Researcher: The target is a bacterial PIN domain-containing protein.

Target sequence: MVLVDTNVLIDVLEDDPQWAEWSVTRLRQLSAAHELAINPIVYAELSLAFEQVEELETVVSDLQLRFMEIPRAALFLAGKAFMRYRRKGGMKHNVLPDFFIGAHAAVAELPLLTRDTRRYRTYFPTVHVISPDA

Starting nanobody sequence: QLQLVESGGGLVQAGGSMRLSCAASGSIFTDVMGWHRQAPGKQRELVAAIGILKTKYDDSVKGRFTISRDNTKNTVYLQMNSLKVEDTAVYYCARINWIRKSPDYWGQGTQVTVSS

Predicted complex (target, then binder):
Amino acid sequence: MVLVDTNVLIDVLEDDPQWAEWSVTRLRQLSAAHELAINPIVYAELSLAFEQVEELETVVSDLQLRFMEIPRAALFLAGKAFMRYRRKGGMKHNVLPDFFIGAHAAVAELPLLTRDTRRYRTYFPTVHVISPDA
Amino acid sequence: QLQLVESGGGLVQAGGSMRLSCAASGSIFTDVMGWHRQAPGKQRELVAAIGILKTKYDDSVKGRFTISRDNTKNTVYLQMNSLKVEDTAVYYCARINWIRKSPDYWGQGTQVTVSS
Repeated sequence: MVLVDTNVLIDVLEDDPQWAEWSVTRLRQLSAAHELAINPIVYAELSLAFEQVEELETVVSDLQLRFMEIPRAALFLAGKAFMRYRRKGGMKHNVLPDFFIGAHAAVAELPLLTRDTRRYRTYFPTVHVISPDA
Repeated sequence: QLQLVESGGGLVQAGGSMRLSCAASGSIFTDVMGWHRQAPGKQRELVAAIGILKTKYDDSVKGRFTISRDNTKNTVYLQMNSLKVEDTAVYYCARINWIRKSPDYWGQGTQVTVSS
């Protein structure tokens, strides 16, 4: 099973001129051998692109995305990782989506498909990140 | 603006086979593409769609029709086997907005006639 980050899905939904082909290619390759999953944080971020929940549910179905709840251990880890971010001079005052997503991948031992790797590699070094930078 | 041109239609006897082609003027790699048909006196209906990860078929054509895509040629195909008289229609290629589930570009159509 592979956890899919929001940015990969947005590339496809918006037909991003730079990244849509990369993101579609990876989704096709990984779906042939694995189930693809999203979590509540990714779902919520995707909701910004839609006016009706039924539209988002259609996307989830058409991309064969399994919805996975975040374990409490991952929620706790997300908070701890955010504290490390703040201690390193991070400027954000709220737990960022990346910390929930990275913590979920870490605790559930899932590969993470994403285009933006910097925070995941820094705060969740055990996660196998699938990205353009491979 | 995407342009779609269908070809391959014509007359075929019941039980026969036919392949329709839809040539696109640009890349369709990331698109959802579909074949629709319109029989005389009826509304246009989706026959088959090919999306990012999966294909969909109308129940009346499952097992008989196959949609496919050649991204290097920017072409979508509809292989139609075991044709029936009720498959007689004008067949249209379309690009489908896969979020809204509605076509936003259409071809001009190709006639398929199945004789008994």

Modeller: All structures and binding outcomes here are computed predictions, not measurements.

Researcher: Numbering each chain sequentially, the first trial gives the binder alanine in place of Ser27 in CDR1 and valine in place of Ile99 in CDR3. What happens?

Modeller: It is predicted to bind far worse than the start, which remains our reference. Ser27 only grazes the target's Glu21, while Ile99 rests against its Leu13 and Phe50. The shorter valine may cover that hydrophobic patch poorly, but the variant has no reliable placement, and neither mutation is tested alone.

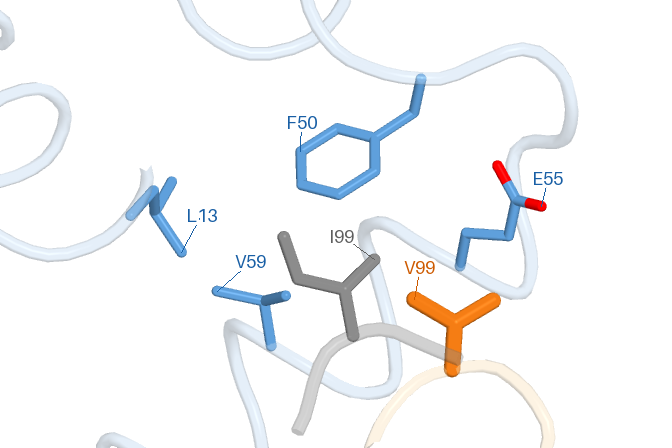
Valine in place of Ile99 near target Leu13 and Phe50, with the old side chain gray, the new one orange and target residues blue. The close-ups each come from a single predicted structure, whose polar contacts are dashed; only those that persist from model to model count as bonds in the text.

Researcher: What about serine in place of both Phe29 in CDR1 and Lys54 in CDR2?

Modeller: The modelled interaction gets weaker. In the reference, Phe29 lies against target Glu21 and Val24, and Lys54 forms a salt bridge with target Asp62. Serine offers neither a broad ring nor a charge, so both losses could matter, though the new binding position is uncertain.

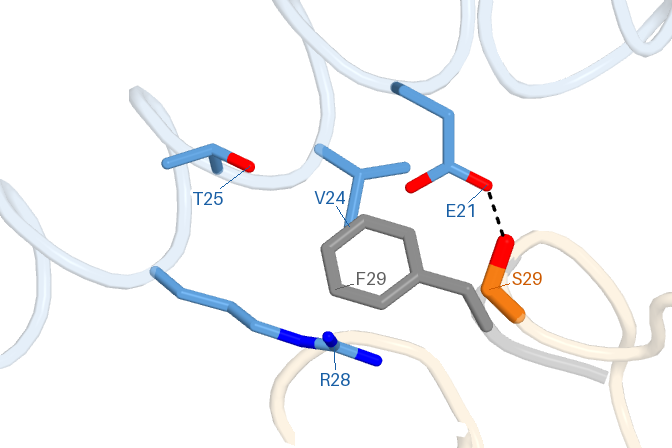
Serine in place of Phe29, beside target Glu21, Val24, Thr25 and Arg28.

Researcher: And isoleucine in place of Phe29, with serine in place of its neighbour Thr30?

Modeller: That pair is predicted to bind worse. Thr30 hydrogen-bonds to the target's Asp15 and nestles against its Ala20, Glu21 and Val24. Serine keeps the hydroxyl but drops a methyl, while isoleucine replaces a flat ring with a branched chain. The fit to this target helix may suffer, but no dependable arrangement emerges to confirm it.

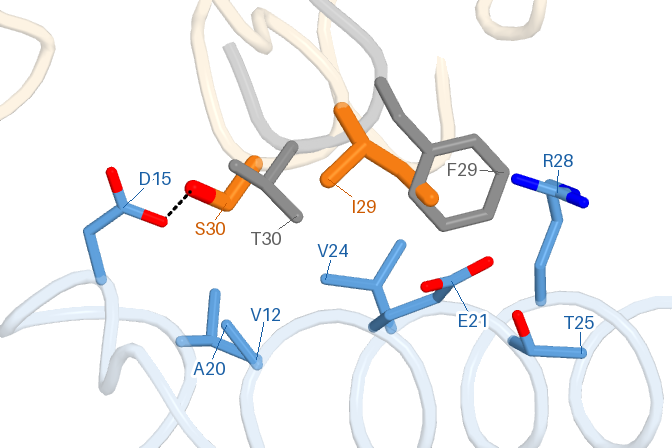
Isoleucine in place of Phe29 and serine in place of Thr30, near target Asp15, Glu21 and Val24.

Researcher: How does tyrosine in place of Phe29 fare with methionine in place of Asp31, also in CDR1?

Modeller: The modelled interaction gets far stronger, making this the reference. Tyr29 keeps the ring contacts with target Glu21 and Val24, adds a hydrogen bond to Thr25 and leans on Arg28. Met31 makes no lasting contact, but removes a negative charge near target Asp15. The added hydroxyl, relief from repulsion or both could be responsible.

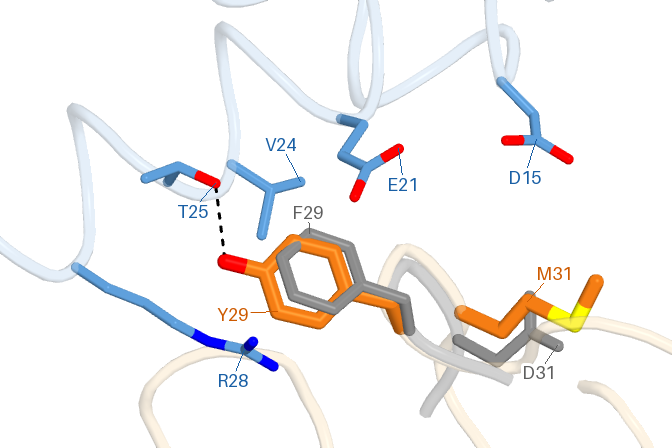
Tyrosine in place of Phe29 and methionine in place of Asp31, with target Asp15, Thr25 and Arg28.

Researcher: What does phenylalanine in place of Lys101 do in CDR3?

Modeller: It is predicted to bind better and is carried forward. Lysine's salt bridge to target Asp62 goes, but the ring retains contact with target Glu55 and Thr58 and reaches Phe50 and Val59. Covering that hydrophobic surface appears to outweigh the lost charge pair.

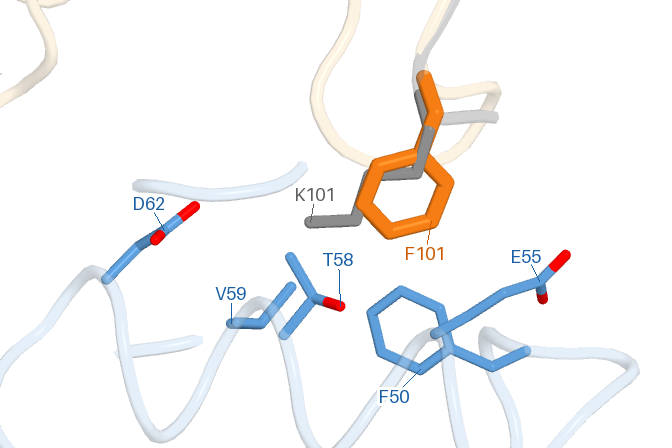
Phenylalanine in place of Lys101, among target Phe50, Glu55, Thr58, Val59 and Asp62.

Researcher: In the same loop, what about methionine in place of Trp98 and leucine in place of Phe101?

Modeller: Together they are predicted to bind far better, and both enter the reference. Met98 keeps tryptophan's contacts with target Leu13 and Leu63, exchanging Val59 for Val12. Leu101 holds target Glu55 and Thr58 but loses Phe50 and Val59. Meanwhile, the binder's Ile52 gains contact with target Val12 and Leu63. Smaller hydrophobic side chains may let the loops settle more snugly, though neither mutation can be credited alone.

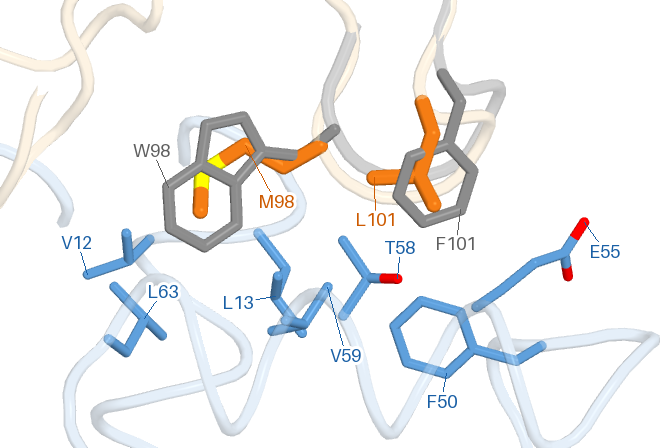
Methionine in place of Trp98 and leucine in place of Phe101, near target Val12, Leu13, Thr58 and Leu63.

Researcher: Suppose the binder has lysine in place of Tyr29 and alanine in place of Lys54.

Modeller: Predicted binding is worse. Lys29 forms a salt bridge with target Glu21, but gives up Val24 and the hydrogen bond to Thr25. Ala54 loses the salt bridge to target Asp62 and the hydrogen bond to Ser61. The new charge pair apparently cannot repay those combined losses.

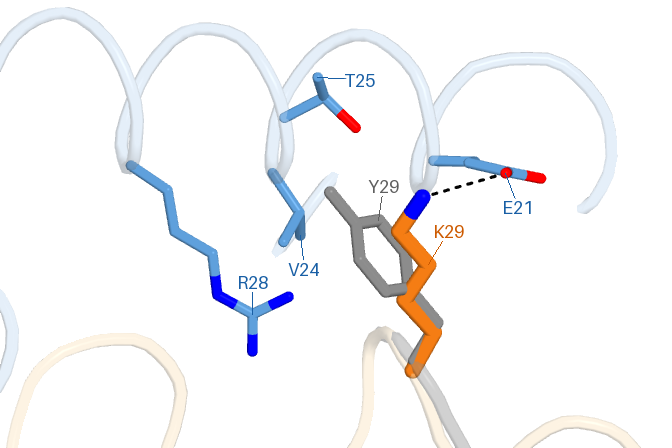
Lysine in place of Tyr29, beside target Glu21, Val24 and Thr25.

Researcher: What comes of tyrosine in place of Leu53 and arginine in place of Lys56, both in CDR2?

Modeller: This trial weakens the modelled interaction. Tyr53 keeps leucine's contacts with target Arg28, Ser31, Leu63 and Gln64 and adds Leu27, while Arg56 preserves the salt bridge to target Asp62. The binder's Lys54 loses its hydrogen bond to target Ser61, but otherwise the contacts do little to explain the decline.

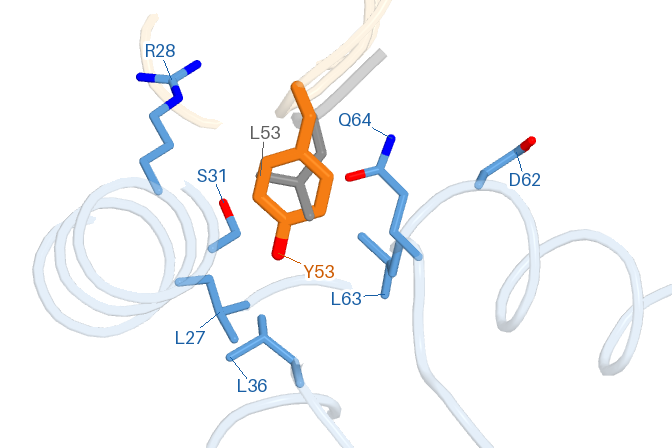
Tyrosine in place of Leu53, among target Leu27, Arg28, Ser31, Leu63 and Gln64.

Researcher: And if arginine in place of Lys56 comes with proline in place of Ile52?

Modeller: That variant is predicted to bind worse than the reference. Pro52 still meets target Val24 but loses Val12 and Leu63. Other contacts go too, including the salt bridge from binder Lys54 to target Asp62, although Arg56 keeps its own. Proline's rigid ring may reshape CDR2, but its effect is not isolated.

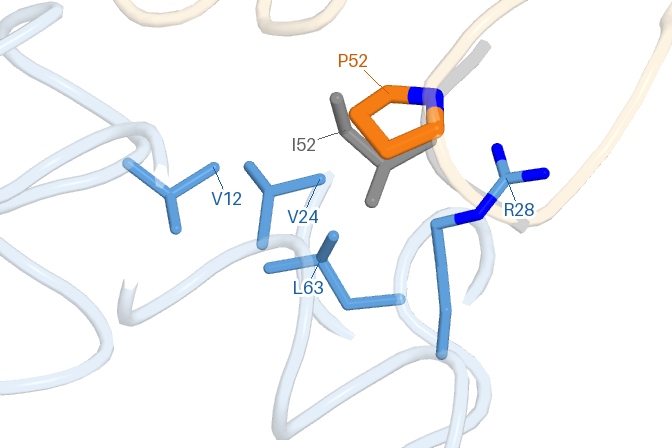
Proline in place of Ile52, with target Val12, Val24, Arg28 and Leu63.

Researcher: How about glutamate in place of Leu53 and leucine in place of Ile99?

Modeller: The modelled interaction becomes far weaker, and the binder cannot be placed reliably. Glutamate brings a charge where Leu53 touches target Leu63, which may be costly even with target Arg28 nearby. Leucine shifts the branching where Ile99 fits target Leu13, Ala49 and Phe50. Either could disturb the fit.

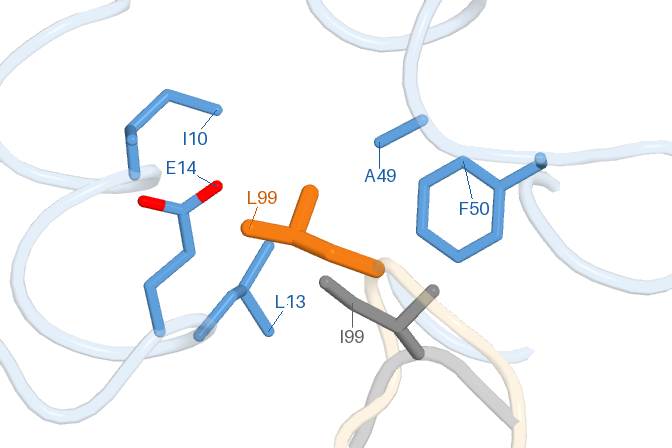
Leucine in place of Ile99, near target Leu13, Ala49 and Phe50.

Researcher: What does glutamine in place of Ile52 do on its own?

Modeller: It is predicted to bind worse. Gln52 retains target Val12 and Val24 and the backbone hydrogen bond to Arg28, but loses Leu63. A polar amide probably suits this hydrophobic cluster less well than isoleucine does.

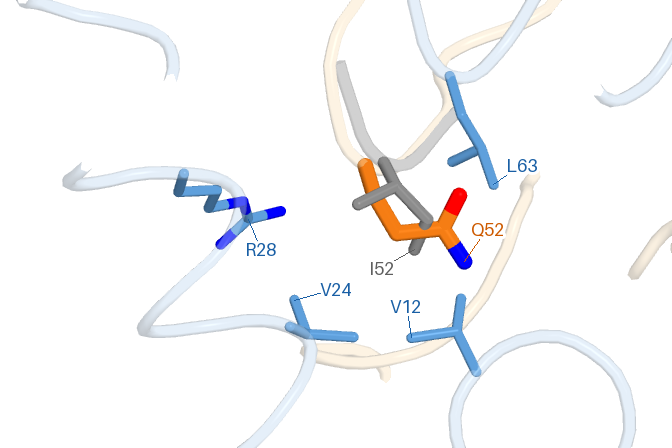
Glutamine in place of Ile52, among target Val12, Val24, Arg28 and Leu63.

Researcher: And tyrosine in place of Gly51, next door in CDR2?

Modeller: A weaker modelled interaction results. Gly51 only brushes target Arg28, whereas Tyr51 lies against target Asp62. The added contact does not explain the decline, though a bulky ring may be an awkward neighbour for that carboxylate.

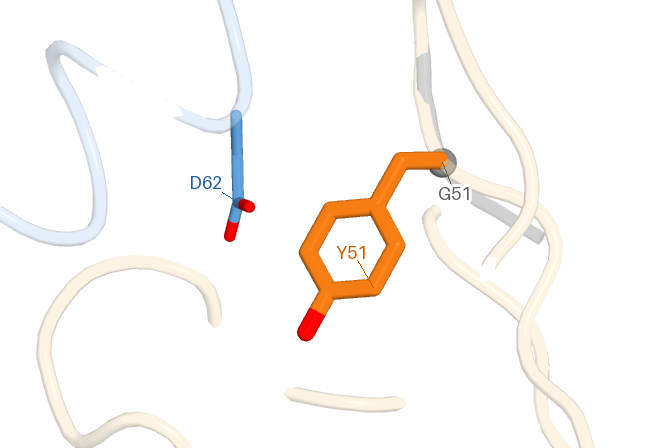
Tyrosine in place of Gly51, beside target Asp62.

Researcher: Back in CDR3, what about isoleucine in place of Leu101?

Modeller: Predicted binding is about the same, so the reference keeps leucine. Both side chains rest on target Glu55 and Thr58, suggesting that this spot tolerates either branching pattern.

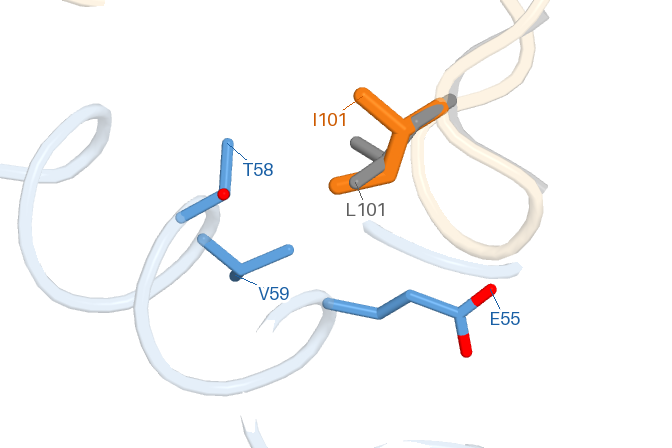
Isoleucine in place of Leu101, near target Glu55, Thr58 and Val59.

Researcher: What happens with tryptophan in place of Thr30 and tyrosine in place of Ile52?

Modeller: The design is predicted to bind far worse. In the reference, both residues sit against target Val24, and Thr30 hydrogen-bonds to target Asp15. Large rings may overcrowd this area, but without a trustworthy bound structure that remains an inference.

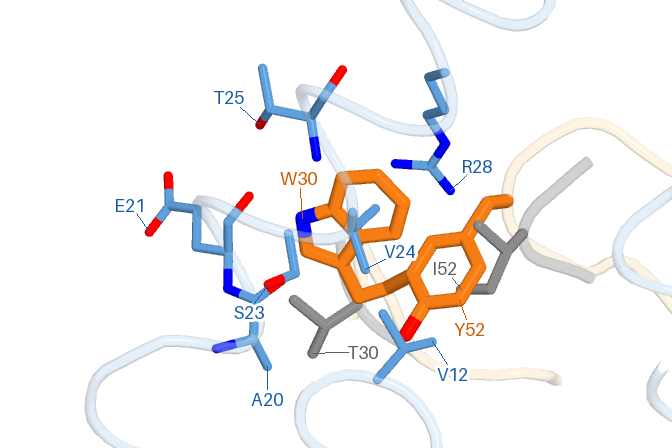
Tryptophan in place of Thr30 and tyrosine in place of Ile52, overlaid on the reference's pose near target Val12, Glu21, Val24 and Arg28.

Researcher: And glutamine in place of Gly51 with lysine in place of Met98?

Modeller: The modelled interaction is essentially unchanged in strength, and the reference stays. Gln51 hydrogen-bonds to target Asp62. Lys98 loses target Leu63 but keeps Val12 and Leu13, adding a hydrogen bond to Val12's backbone and a salt bridge to Asp15. However, the binder's Thr30 and Arg95 lose their bonds to that aspartate, and its Lys54 loses target Ser61, so gains and losses may cancel.

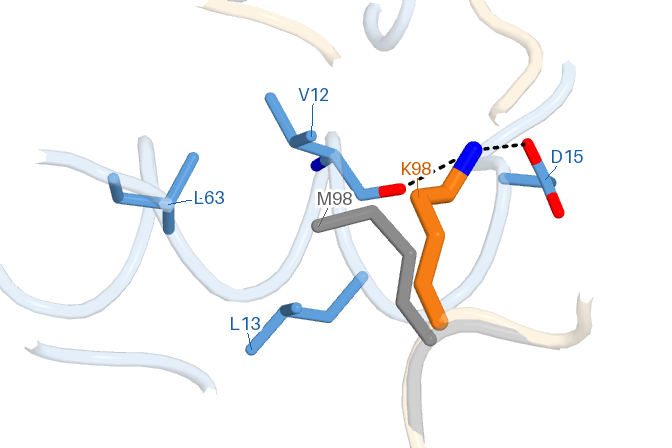
Lysine in place of Met98, among target Val12, Leu13, Asp15 and Leu63.

Researcher: Which design is best overall?

Modeller: The reference carrying Tyr29, Met31, Met98 and Leu101. It is predicted to bind far better than the start, with a confidently modelled interface.

Final sequence: QLQLVESGGGLVQAGGSMRLSCAASGSIYTMVMGWHRQAPGKQRELVAAIGILKTKYDDSVKGRFTISRDNTKNTVYLQMNSLKVEDTAVYYCARINMIRLSPDYWGQGTQVTVSS

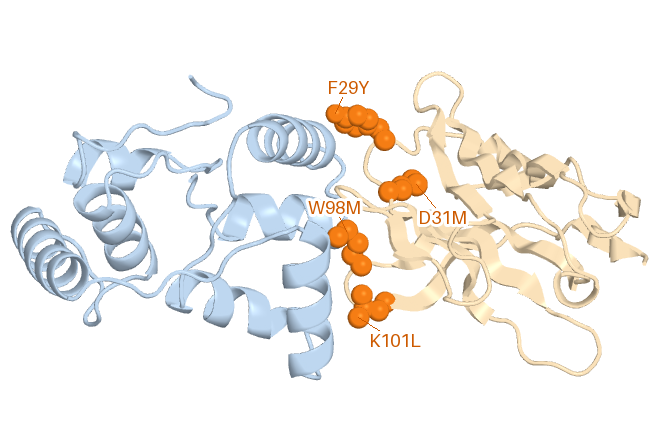
The whole final complex, with the target pale blue, the binder pale orange and side chains that differ from the start as orange spheres.

Researcher: What does this target want from a binder?

Modeller: The predictions favor moderately sized hydrophobic side chains at the centre. The binder's Ile52, Leu53, Met98 and Ile99 cover a patch formed by target Val12, Leu13, Val24, Phe50 and Leu63. Leucine or isoleucine serves at binder position 101, and lysine is tolerated at 98, at least alongside Gln51.

Around that centre, they favor matched polar groups: binder Tyr29 and Thr30 hydrogen-bonding to target Thr25 and Asp15, binder Lys54 and Lys56 pairing with target Asp62, and binder Arg95 pairing with target Asp15. An uncharged residue at binder position 31 may also help.

The clearest things to avoid in the binder are glutamine at 52, tyrosine at 51 and lysine at 101. Paired mutations also caution, less specifically, against losing the ring at 29 or the charge at 54, adding rings at 30, 52 or 53, putting an acid at 53, and reshaping Ile99.